The target was riboflavin kinase from Devosia riboflavina: MGIRLSGCVIHGDKRGRKLGFPTANLSIAPGVELPPDGVYSCIVWLPGQTTHHGATASVGNNPTFDDVKERRVEIYIHDFDGTLYGHELNICLLTRLRDMRRFSGLDDLTGQTERDVAQSRAMLAHHALTGLLP

The starting binder was an antibody Fv, made of heavy-chain (HC) and light-chain (LC) variable domains: VH: QVQLVQSGAEVKKPGASVKVSCKASGYTFTDYYMNWMRQAPGQGLEWMGWINPDSGGTTYADKFQGRVTFTLDTSISTAYMELSRLRSDDTAVYYCAREGDYEGYFDYWGQGTLVTVSS VL: DVVMTQSPLSLPVTLGQPASISCRSSQSLLHRSGKTYLHWYLQKPGQSPQLLIYLGSNRASGVPDRFSGSGSGTDFTLKISRVEAEDVGVYYCMQALRWPYTFGQGTKLEIK

Folding the sequences together gives this model.
């Protein structure tokens, strides 16, 4: 069904929130093998919930931070605008949408993010995901 | 009251490195990007890049990529800029500045640090 | 890189008279959110720059209302309705829509 990961939200992306895409940065336990770098359609279970939300995730180095070598999992949960700092999320990465890339500015970043989210929503609409548990 | 206090003036020879500190007070250090600019004598302002104090992530202007490093010590709310392989055209006043609301404007600036590179 | 071009580069003004500084960008600074990523700073003699106007037209905290910013797209103007002695210095526009952030060359305002 996909790649299962879990992690604690170490930072809500405050820039992303200002741009309309509030994201959560996940701390993944050392030794957990991450999937290939890229942007993924995914589902996520919020703390204490057994129903899932659609999401869009990026895995790998964030192109906005050129010298950051630590691989990260950053998640935008569709239709959710809450605070999850300090909470653990369970996610399932489904379809890899594209490679990571650098951006030339805010327009480029927001335009690509909108396309990624639209593509993720479309992919999730075609999956039989009812009843999945964290 | 927000303050950014920078380290004192430096005189360096070509080929050396310099590390400028910027101590922040009066706000939550990890909530705002820290940016670095420089201004050569009699010249305009030039953006060097930023560091996110929450994650440690950096972005450098291409001109400085490979020569500049931004670091932090969050326990003392201090940002650092190190510039290596100095040359005479690196002589400038170096500024730290806090970025407001992630909108790319700099609402508070340090007092500046003059770095002179002379043979 | 986005090129920011200011005019004039030198602006002598009589006390109490208006002043106007132009800033032109090589690309539009309008973001799809409707925000305009153009900011203005004043660097008084011997001081660090200080923020005057952000996002095209918003006055920063403590900035007198004789300062106003306007413009859209690629053409921007900073106006001072009545110049005071404390307004002397170099004015910079800066764009923050694209990376790297870039500044105009500066406009030196002097009292004649």
């Amino acid at each position: 069904m996909g790649i299962r990961l879990s992690g604690c939200v170490i930072h809500g992306d405050k820039r992303g929130r200002k741009l309309g895409f509030p994201t959560a940065n996940l701390s993944i336990a050392p030794g957990v093998e991450l999937p290939p770098d890229g942007v993924y359609s995914c589902i996520v279970w919020l703390p204490g919930q057994t129903t899932h939300h659609g999401a869009t995730a990026s895995v790998g180095n964030n192109p906005t931070f050129d010298d950051v070598k630590e691989r990260r999992v950053e998640i935008y949960i569709h239709d959710f605008d809450g605070t999850l700092y300090g909470h653990e999320l369970n996610i399932c990465l489904l379809t890899r949408l594209r490679d990571m890339r650098r951006f030339s500015g805010l327009d480029d970043l927001t335009g690509q993010t909108e396309r990624d989210v639209a593509q993720s929503r479309a992919m999730l609409a075609h999956h039989a995901l009812t009843g999945l548990l964290p | 009251q927000v303050q950014l206090v920078q380290s004192g003036a430096e005189v360096k020879k070509p080929g050396a490195s310099v590390k400028v500190s910027c101590k922040a007070s009066g706000y939550t250090f990890t909530d705002y990007y820290m940016n670095w600019m420089r201004q050569a004598p009699g010249q305009g302002l030039e953006w060097m890049g930023w560091i996110n104090p929450d994650s440690g992530g950096t972005t450098y202007a291409d001109k400085f990529q490979g020569r500049v490093t931004f670091t932090l010590d969050t326990s003392i709310s201090t940002a650092y800029m190190e510039l290596s392989r100095l040359r005479s055209d690196d002589t400038a006043v170096y500024y730290c500045a806090r970025e407001g609301d992630y909108e790319g404007y700099f609402d508070y600036w340090g007092q500046g640090t003059l770095v002179t590179v002379s043979s | 890189d986005v090129v920011m071009t200011q005019s004039p580069l030198s602006l002598p003004v009589t006390l109490g008279q208006p002043a106007s500084i132009s800033c032109r960008s090589s690309q539009s600074l309008l973001h799809r959110s409707g925000k305009t990523y153009l900011h203005w700073y004043l660097q008084k003699p011997g001081q660090s720059p200080q923020l005057l106007i952000y996002l095209g037209s918003n006055r920063a905290s403590g900035v007198p209302d004789r300062f106003s910013g306007s413009g859209s797209g690629t053409d921007f103007t900073l106006k001072i309705s009545r110049v005071e002695a404390e307004d002397v210095g170099v004015y910079y526009c800066m764009q923050a829509l694209r990376w790297p952030y870039t500044f105009g060359q500066g406009t030196k305002l002097e009292i004649k």

Binder residues carry an HC or LC prefix, and unprefixed residues belong to the target. Numbering runs sequentially along each chain and follows no antibody scheme. Every structure and binding verdict here came from computation, with nothing measured experimentally.

The site included a basic helical stretch bearing K14, R15 and K18, strand residues H11, N25 and R72, and a loop containing F65. Another loop, R102 to G105, led into a helix bearing L106, D107, T110 and E114. Initially, the heavy chain met the basic stretch through salt bridges from HC D31 to K14 and HC E99 to R15, while the light chain covered the segment from F103 to E114. Each variant was made from, and compared with, the best design so far, called the baseline.

HC Y33→W / LC R98→Q ranked worse than the starting design. In CDR-H1, tryptophan lay against R15 as tyrosine had. In CDR-L3, the shorter glutamine lost arginine's hydrogen bond to S104. That may have contributed, but the two substitutions were not separated.

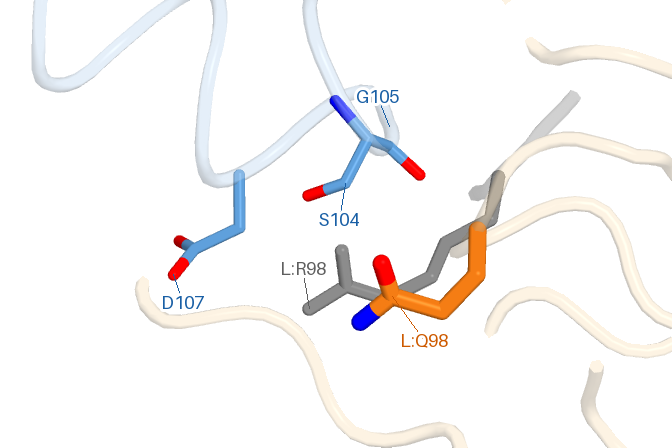
LC R98→Q is shown near S104, G105 and D107, with the old side chain gray, the new one orange and target residues blue. In every panel, a dashed line is a polar contact in that particular model; the text follows the consensus of the predictions, so the two can differ.

HC Y102→A was predicted to be tolerated, leaving the baseline unchanged. Alanine at this CDR-H3 position still touched K14 and R15, suggesting that the ring was dispensable. Elsewhere, HC T30 gained a hydrogen bond to H11, while HC D31 lost its salt bridge.

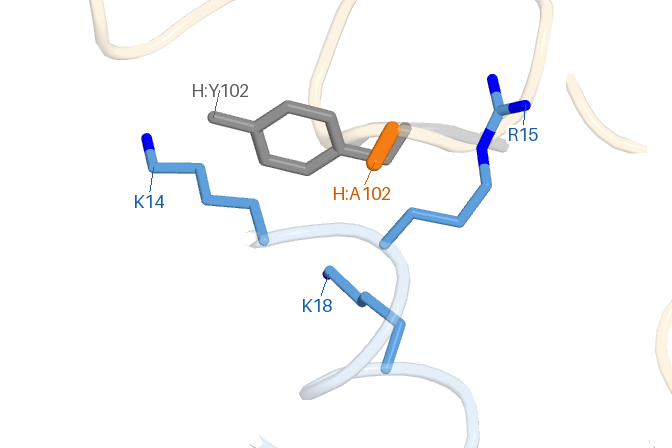
HC Y102→A is shown beside K14, R15 and K18.

LC S33→Y / LC A96→H / LC R98→Q scored slightly below the baseline and was dropped. Where serine had made no lasting contact, the CDR-L1 tyrosine reached T110 and hydrogen-bonded to E114. Histidine settled against L106, which alanine had only grazed, but glutamine again gave up the S104 bond. Added contact did not guarantee a better prediction.

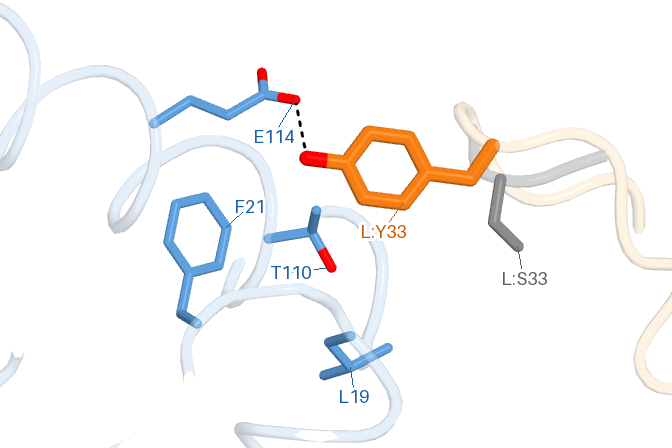
LC S33→Y appears with L19, F21, T110 and E114.

HC N52→Y / LC S33→Y / LC R98→Q was predicted to be advantageous and became the baseline. LC Y33 again laid its ring against T110 and E114, its hydroxyl suiting the latter's carboxylate, and LC Q98 again lacked the S104 bond. In CDR-H2, HC position 52 merely exchanged a glancing contact with F65 for one with K14. The advantage over the previous variant could have come from adding HC Y52, omitting LC H96, or both.

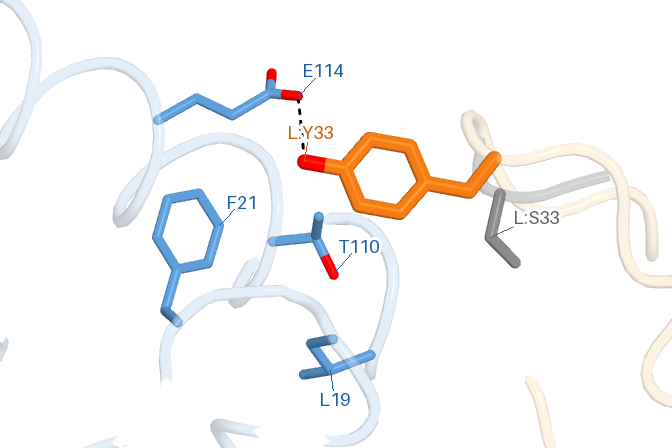
LC S33→Y is drawn among L19, F21, T110 and E114.

HC D31→E / HC Y52→H / HC S55→E ranked level with the baseline and was not kept. HC E31 lost a faint contact with K14, while histidine met G12, D13 and F65. HC E55 formed a salt bridge with R72 and hydrogen bonds to N62 and the D13 backbone, where serine had hardly engaged. The pose also shifted, and the richer contacts did not explain the flat result.

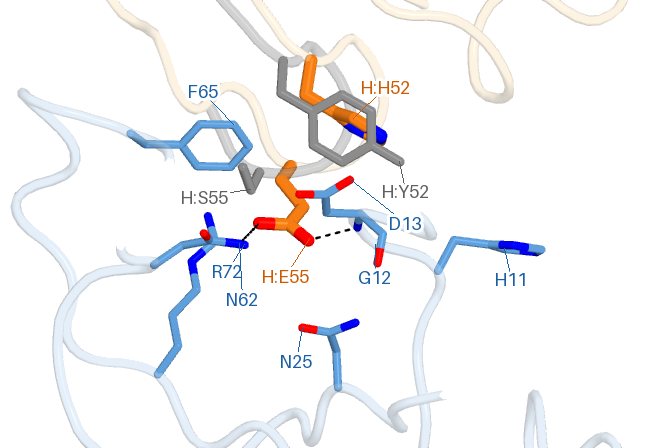
HC S55→E / HC Y52→H is shown with G12, D13, N62, F65 and R72.

HC S55→E / HC T59→F / LC Q98→Y gave a slight predicted gain and was carried forward. Glutamate, longer than serine, reached F65 and accepted hydrogen bonds from N25 and the D13 backbone. The CDR-H2 phenylalanine rested on D66 and R102, whereas threonine had only brushed R102. LC Y98 stayed as marginal near S104 and G105 as glutamine had been. No single substitution could take the credit.

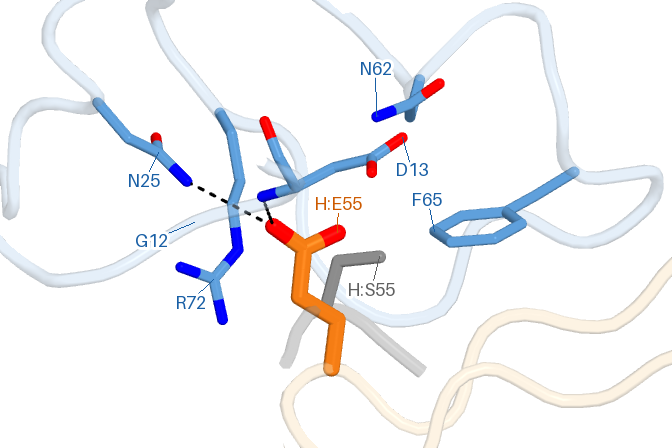
HC S55→E appears near D13, N25, N62, F65 and R72.

HC Y52→Q / HC G56→S was predicted to be neutral, so the baseline stood. Glutamine preserved the contacts that tyrosine now made with D13 and F65, and serine in CDR-H2 only skimmed the region around D67, much like glycine. HC E55 gained a salt bridge to K69, perhaps offsetting heavy-chain hydrogen bonds lost at T64.

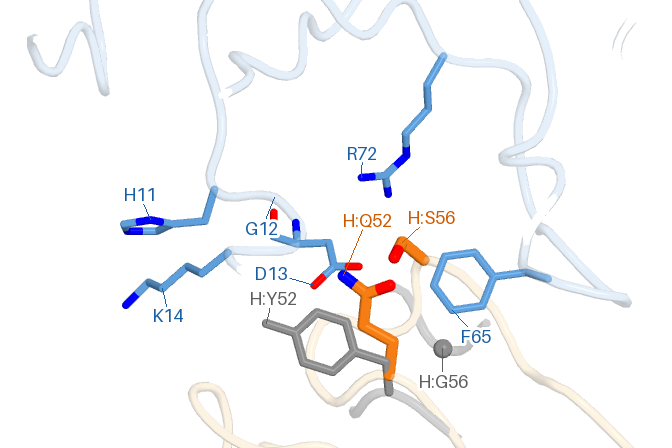
HC Y52→Q / HC G56→S is drawn with D13, K14, F65 and R72.

HC G56→S / HC G104→Q was predicted to stabilize the complex slightly and became the baseline. Serine remained at the fringe, near D67. In CDR-H3, glutamine supplied a side chain that lay against R15, where glycine had offered no steady contact. HC Y33 also closed on R15 and HC E103 on K18, so fuller coverage of the basic helix was a plausible contributor.

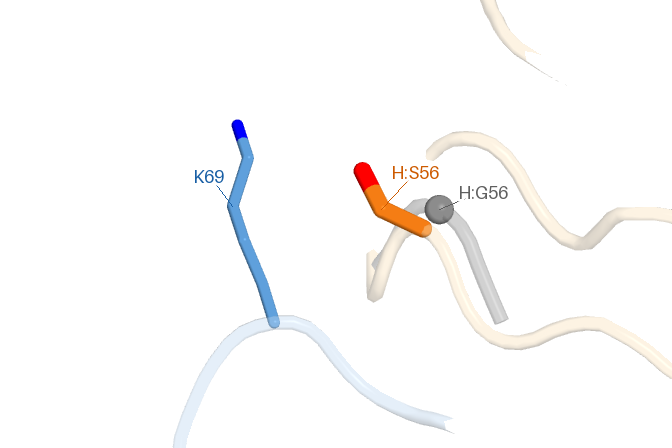
HC G56→S is shown near K69.

HC Y52→N / HC Q104→G scored about the same as the baseline and was not adopted. These reversions removed contacts with F65 and R15, respectively, and HC E99 lost its salt bridge. A new hydrogen bond from HC Y33 to R15 may have compensated. The tie cautioned against crediting the previous gain to glutamine alone.

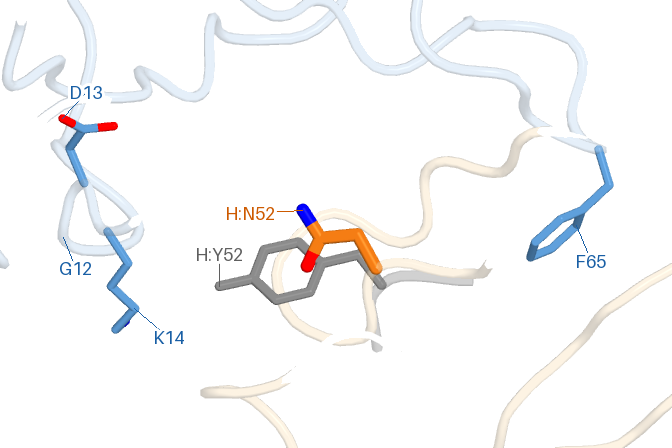
HC Y52→N appears beside G12, D13, K14 and F65.

HC S56→G alone was predicted to be tolerated, and the baseline was retained. The position lost only its faint touch on D67. Elsewhere, HC W50 gained a hydrogen bond to the T64 backbone as HC E55 lost one to N25. Serine seemed to add little by itself.

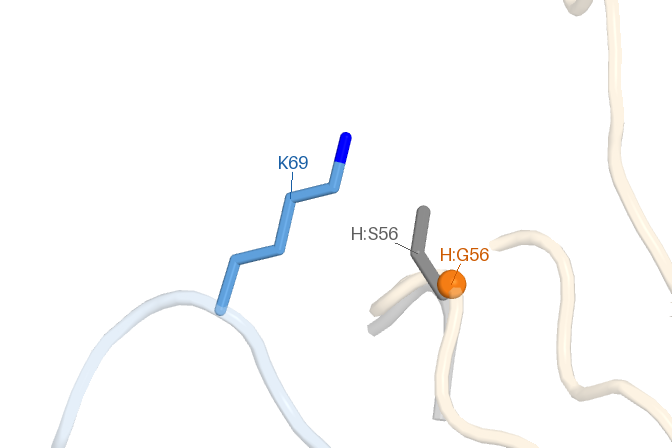
HC S56→G is drawn with K69.

HC Y52→N alone brought neither predicted gain nor loss and was set aside. The smaller asparagine no longer reached F65, but HC T58 came to rest against that ring, possibly standing in for the tyrosine.

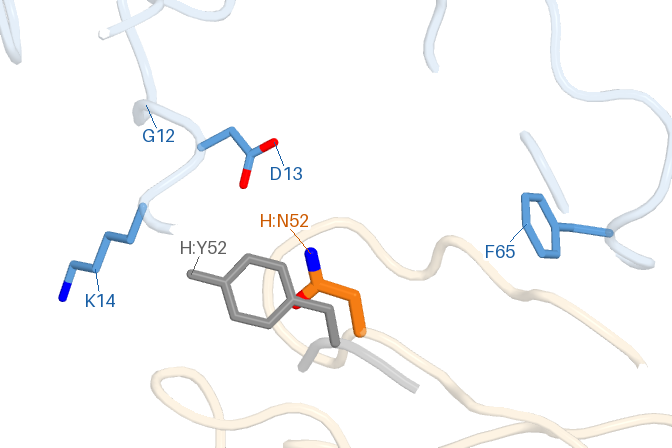
HC Y52→N is shown among G12, D13, K14 and F65.

Combined, HC Y52→N / HC S56→G also ranked alongside the baseline without replacing it. Asparagine left F65 and just grazed D13, while the glycine backbone hydrogen-bonded to T64. CDR-H2 appeared able to trade one set of contacts for another at little cost.

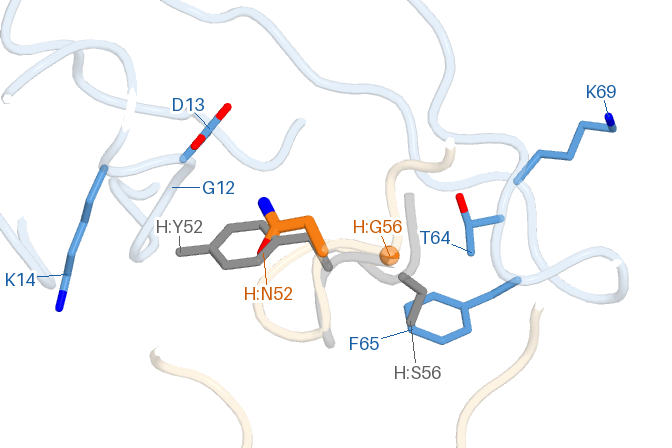
HC S56→G / HC Y52→N appears with D13, T64, F65 and K69.

HC F59→T scored slightly above the baseline and replaced it. Restoring threonine removed the ring's contacts with D66 and R102, along with a backbone hydrogen bond from HC Y60 to R102. Those losses did not explain the improvement, though a hydrophobic ring may have been a poor partner for two charged residues. A substitution carried along in a successful group had not necessarily helped.

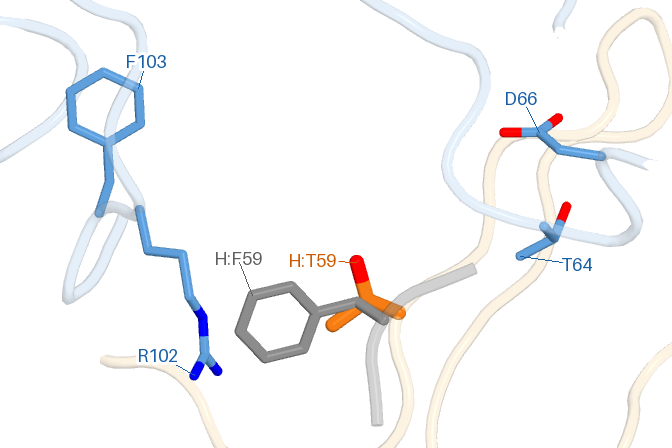
HC F59→T is shown near T64, D66, R102 and F103.

HC Y52→N / HC Q104→G / LC Y98→Q was predicted to destabilize the complex and was discarded. HC Y52 had only a glancing contact with K14 to lose, but LC Y98 had by now settled against S104, which glutamine scarcely reached. R15 lost its contacts with HC Q104 and HC Y33 and its salt bridge to HC E99, while LC W99 left L106. The heavy-chain pair had been tolerated earlier, so the cost could have reflected the light-chain substitution, the changed baseline, or both.

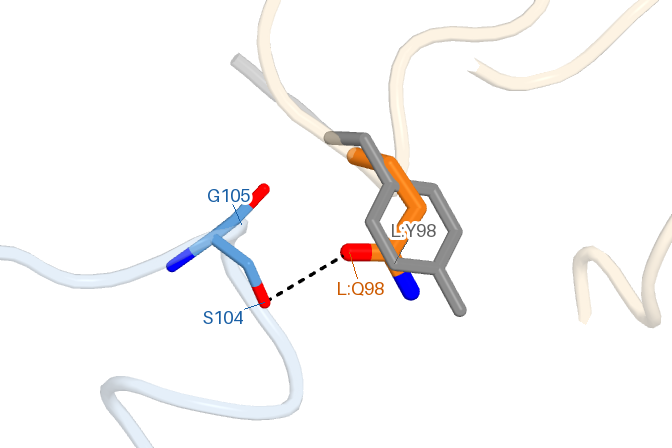
LC Y98→Q is drawn beside S104 and G105.

HC Q104→W / LC H31→R / LC W99→S produced a large predicted loss and was rejected. Its placement on the target was too uncertain for new contacts to be read. In the baseline, HC Q104 had touched R15, and LC H31 had fitted against L106, D107 and T110, hydrogen-bonding to T110. LC W99 had spanned F103 to L106 and reached L109. Serine could hardly replace that broad aromatic surface, and the two larger residues may have fitted poorly, but the blame could not be apportioned.

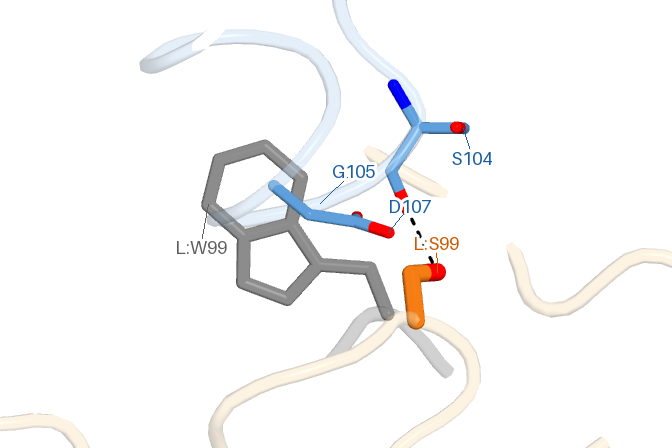
LC W99→S is shown with S104, G105 and D107, the old binder overlaid on the new pose.

HC Y52→N / HC Q104→G / LC K35→Y was predicted to be damaging, and the baseline held. Asparagine brushed D13 where tyrosine had brushed K14, and glycine again surrendered the R15 contact. Neither lysine nor tyrosine at the CDR-L1 position engaged the target steadily. Thinner coverage of R15 may have mattered on this baseline, but given its earlier tolerance, the contacts left the cause open.

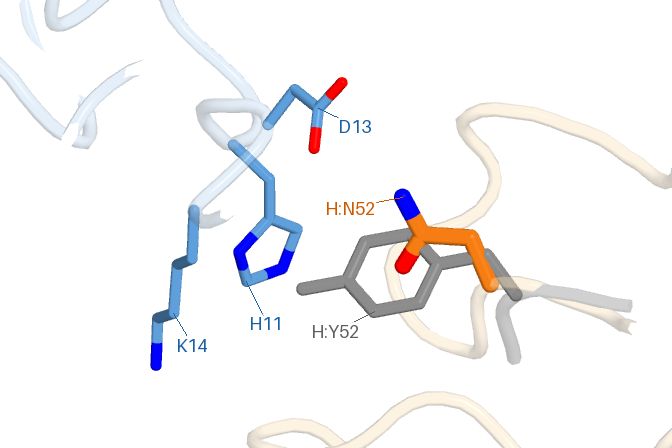
HC Y52→N appears near H11, D13 and K14.

The best design overall carried HC N52→Y / HC S55→E / HC G56→S / HC G104→Q / LC S33→Y / LC R98→Y. It ranked far better than the start and had a confidently predicted interface. Its sequence was: VH: QVQLVQSGAEVKKPGASVKVSCKASGYTFTDYYMNWMRQAPGQGLEWMGWIYPDESGTTYADKFQGRVTFTLDTSISTAYMELSRLRSDDTAVYYCAREGDYEQYFDYWGQGTLVTVSS VL: DVVMTQSPLSLPVTLGQPASISCRSSQSLLHRYGKTYLHWYLQKPGQSPQLLIYLGSNRASGVPDRFSGSGSGTDFTLKISRVEAEDVGVYYCMQALYWPYTFGQGTKLEIK

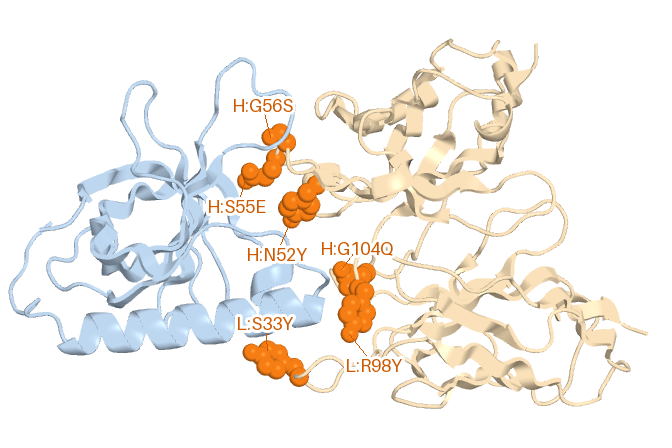
The whole final complex is shown with the target pale blue, the binder pale orange and side chains that differ from the start as orange spheres.

Overall, the predictions favored a light chain fitted closely to the segment from F103 to E114. The best design used a large aromatic at LC W99, a compact hydrogen-bonding ring at LC H31, and tyrosines at LC Y37 against L106, LC Y33 against T110 and E114, and LC Y98 against S104. LC R32 supplied positive charge for D107 and E114, while the backbones of LC L97 and LC W99 bonded to those of L106 and S104. These roles were inferred from contacts and grouped substitutions, since none was tested alone.

On the heavy chain, the favored arrangement paired acidic HC D31, HC E99 and HC D101 with K14, R15 and K18, and framework HC D62 with R102. HC Y33, HC Y102 and HC Q104 surrounded R15, although HC position 102 accepted alanine. HC positions 52 and 56 were permissive in several variants, and HC position 59 slightly preferred threonine to phenylalanine. The predictions argued against replacing LC H31, LC W99 and HC Q104 together, against loosening the R15 and S104 contacts at once, and against adding bulk merely to make more contact.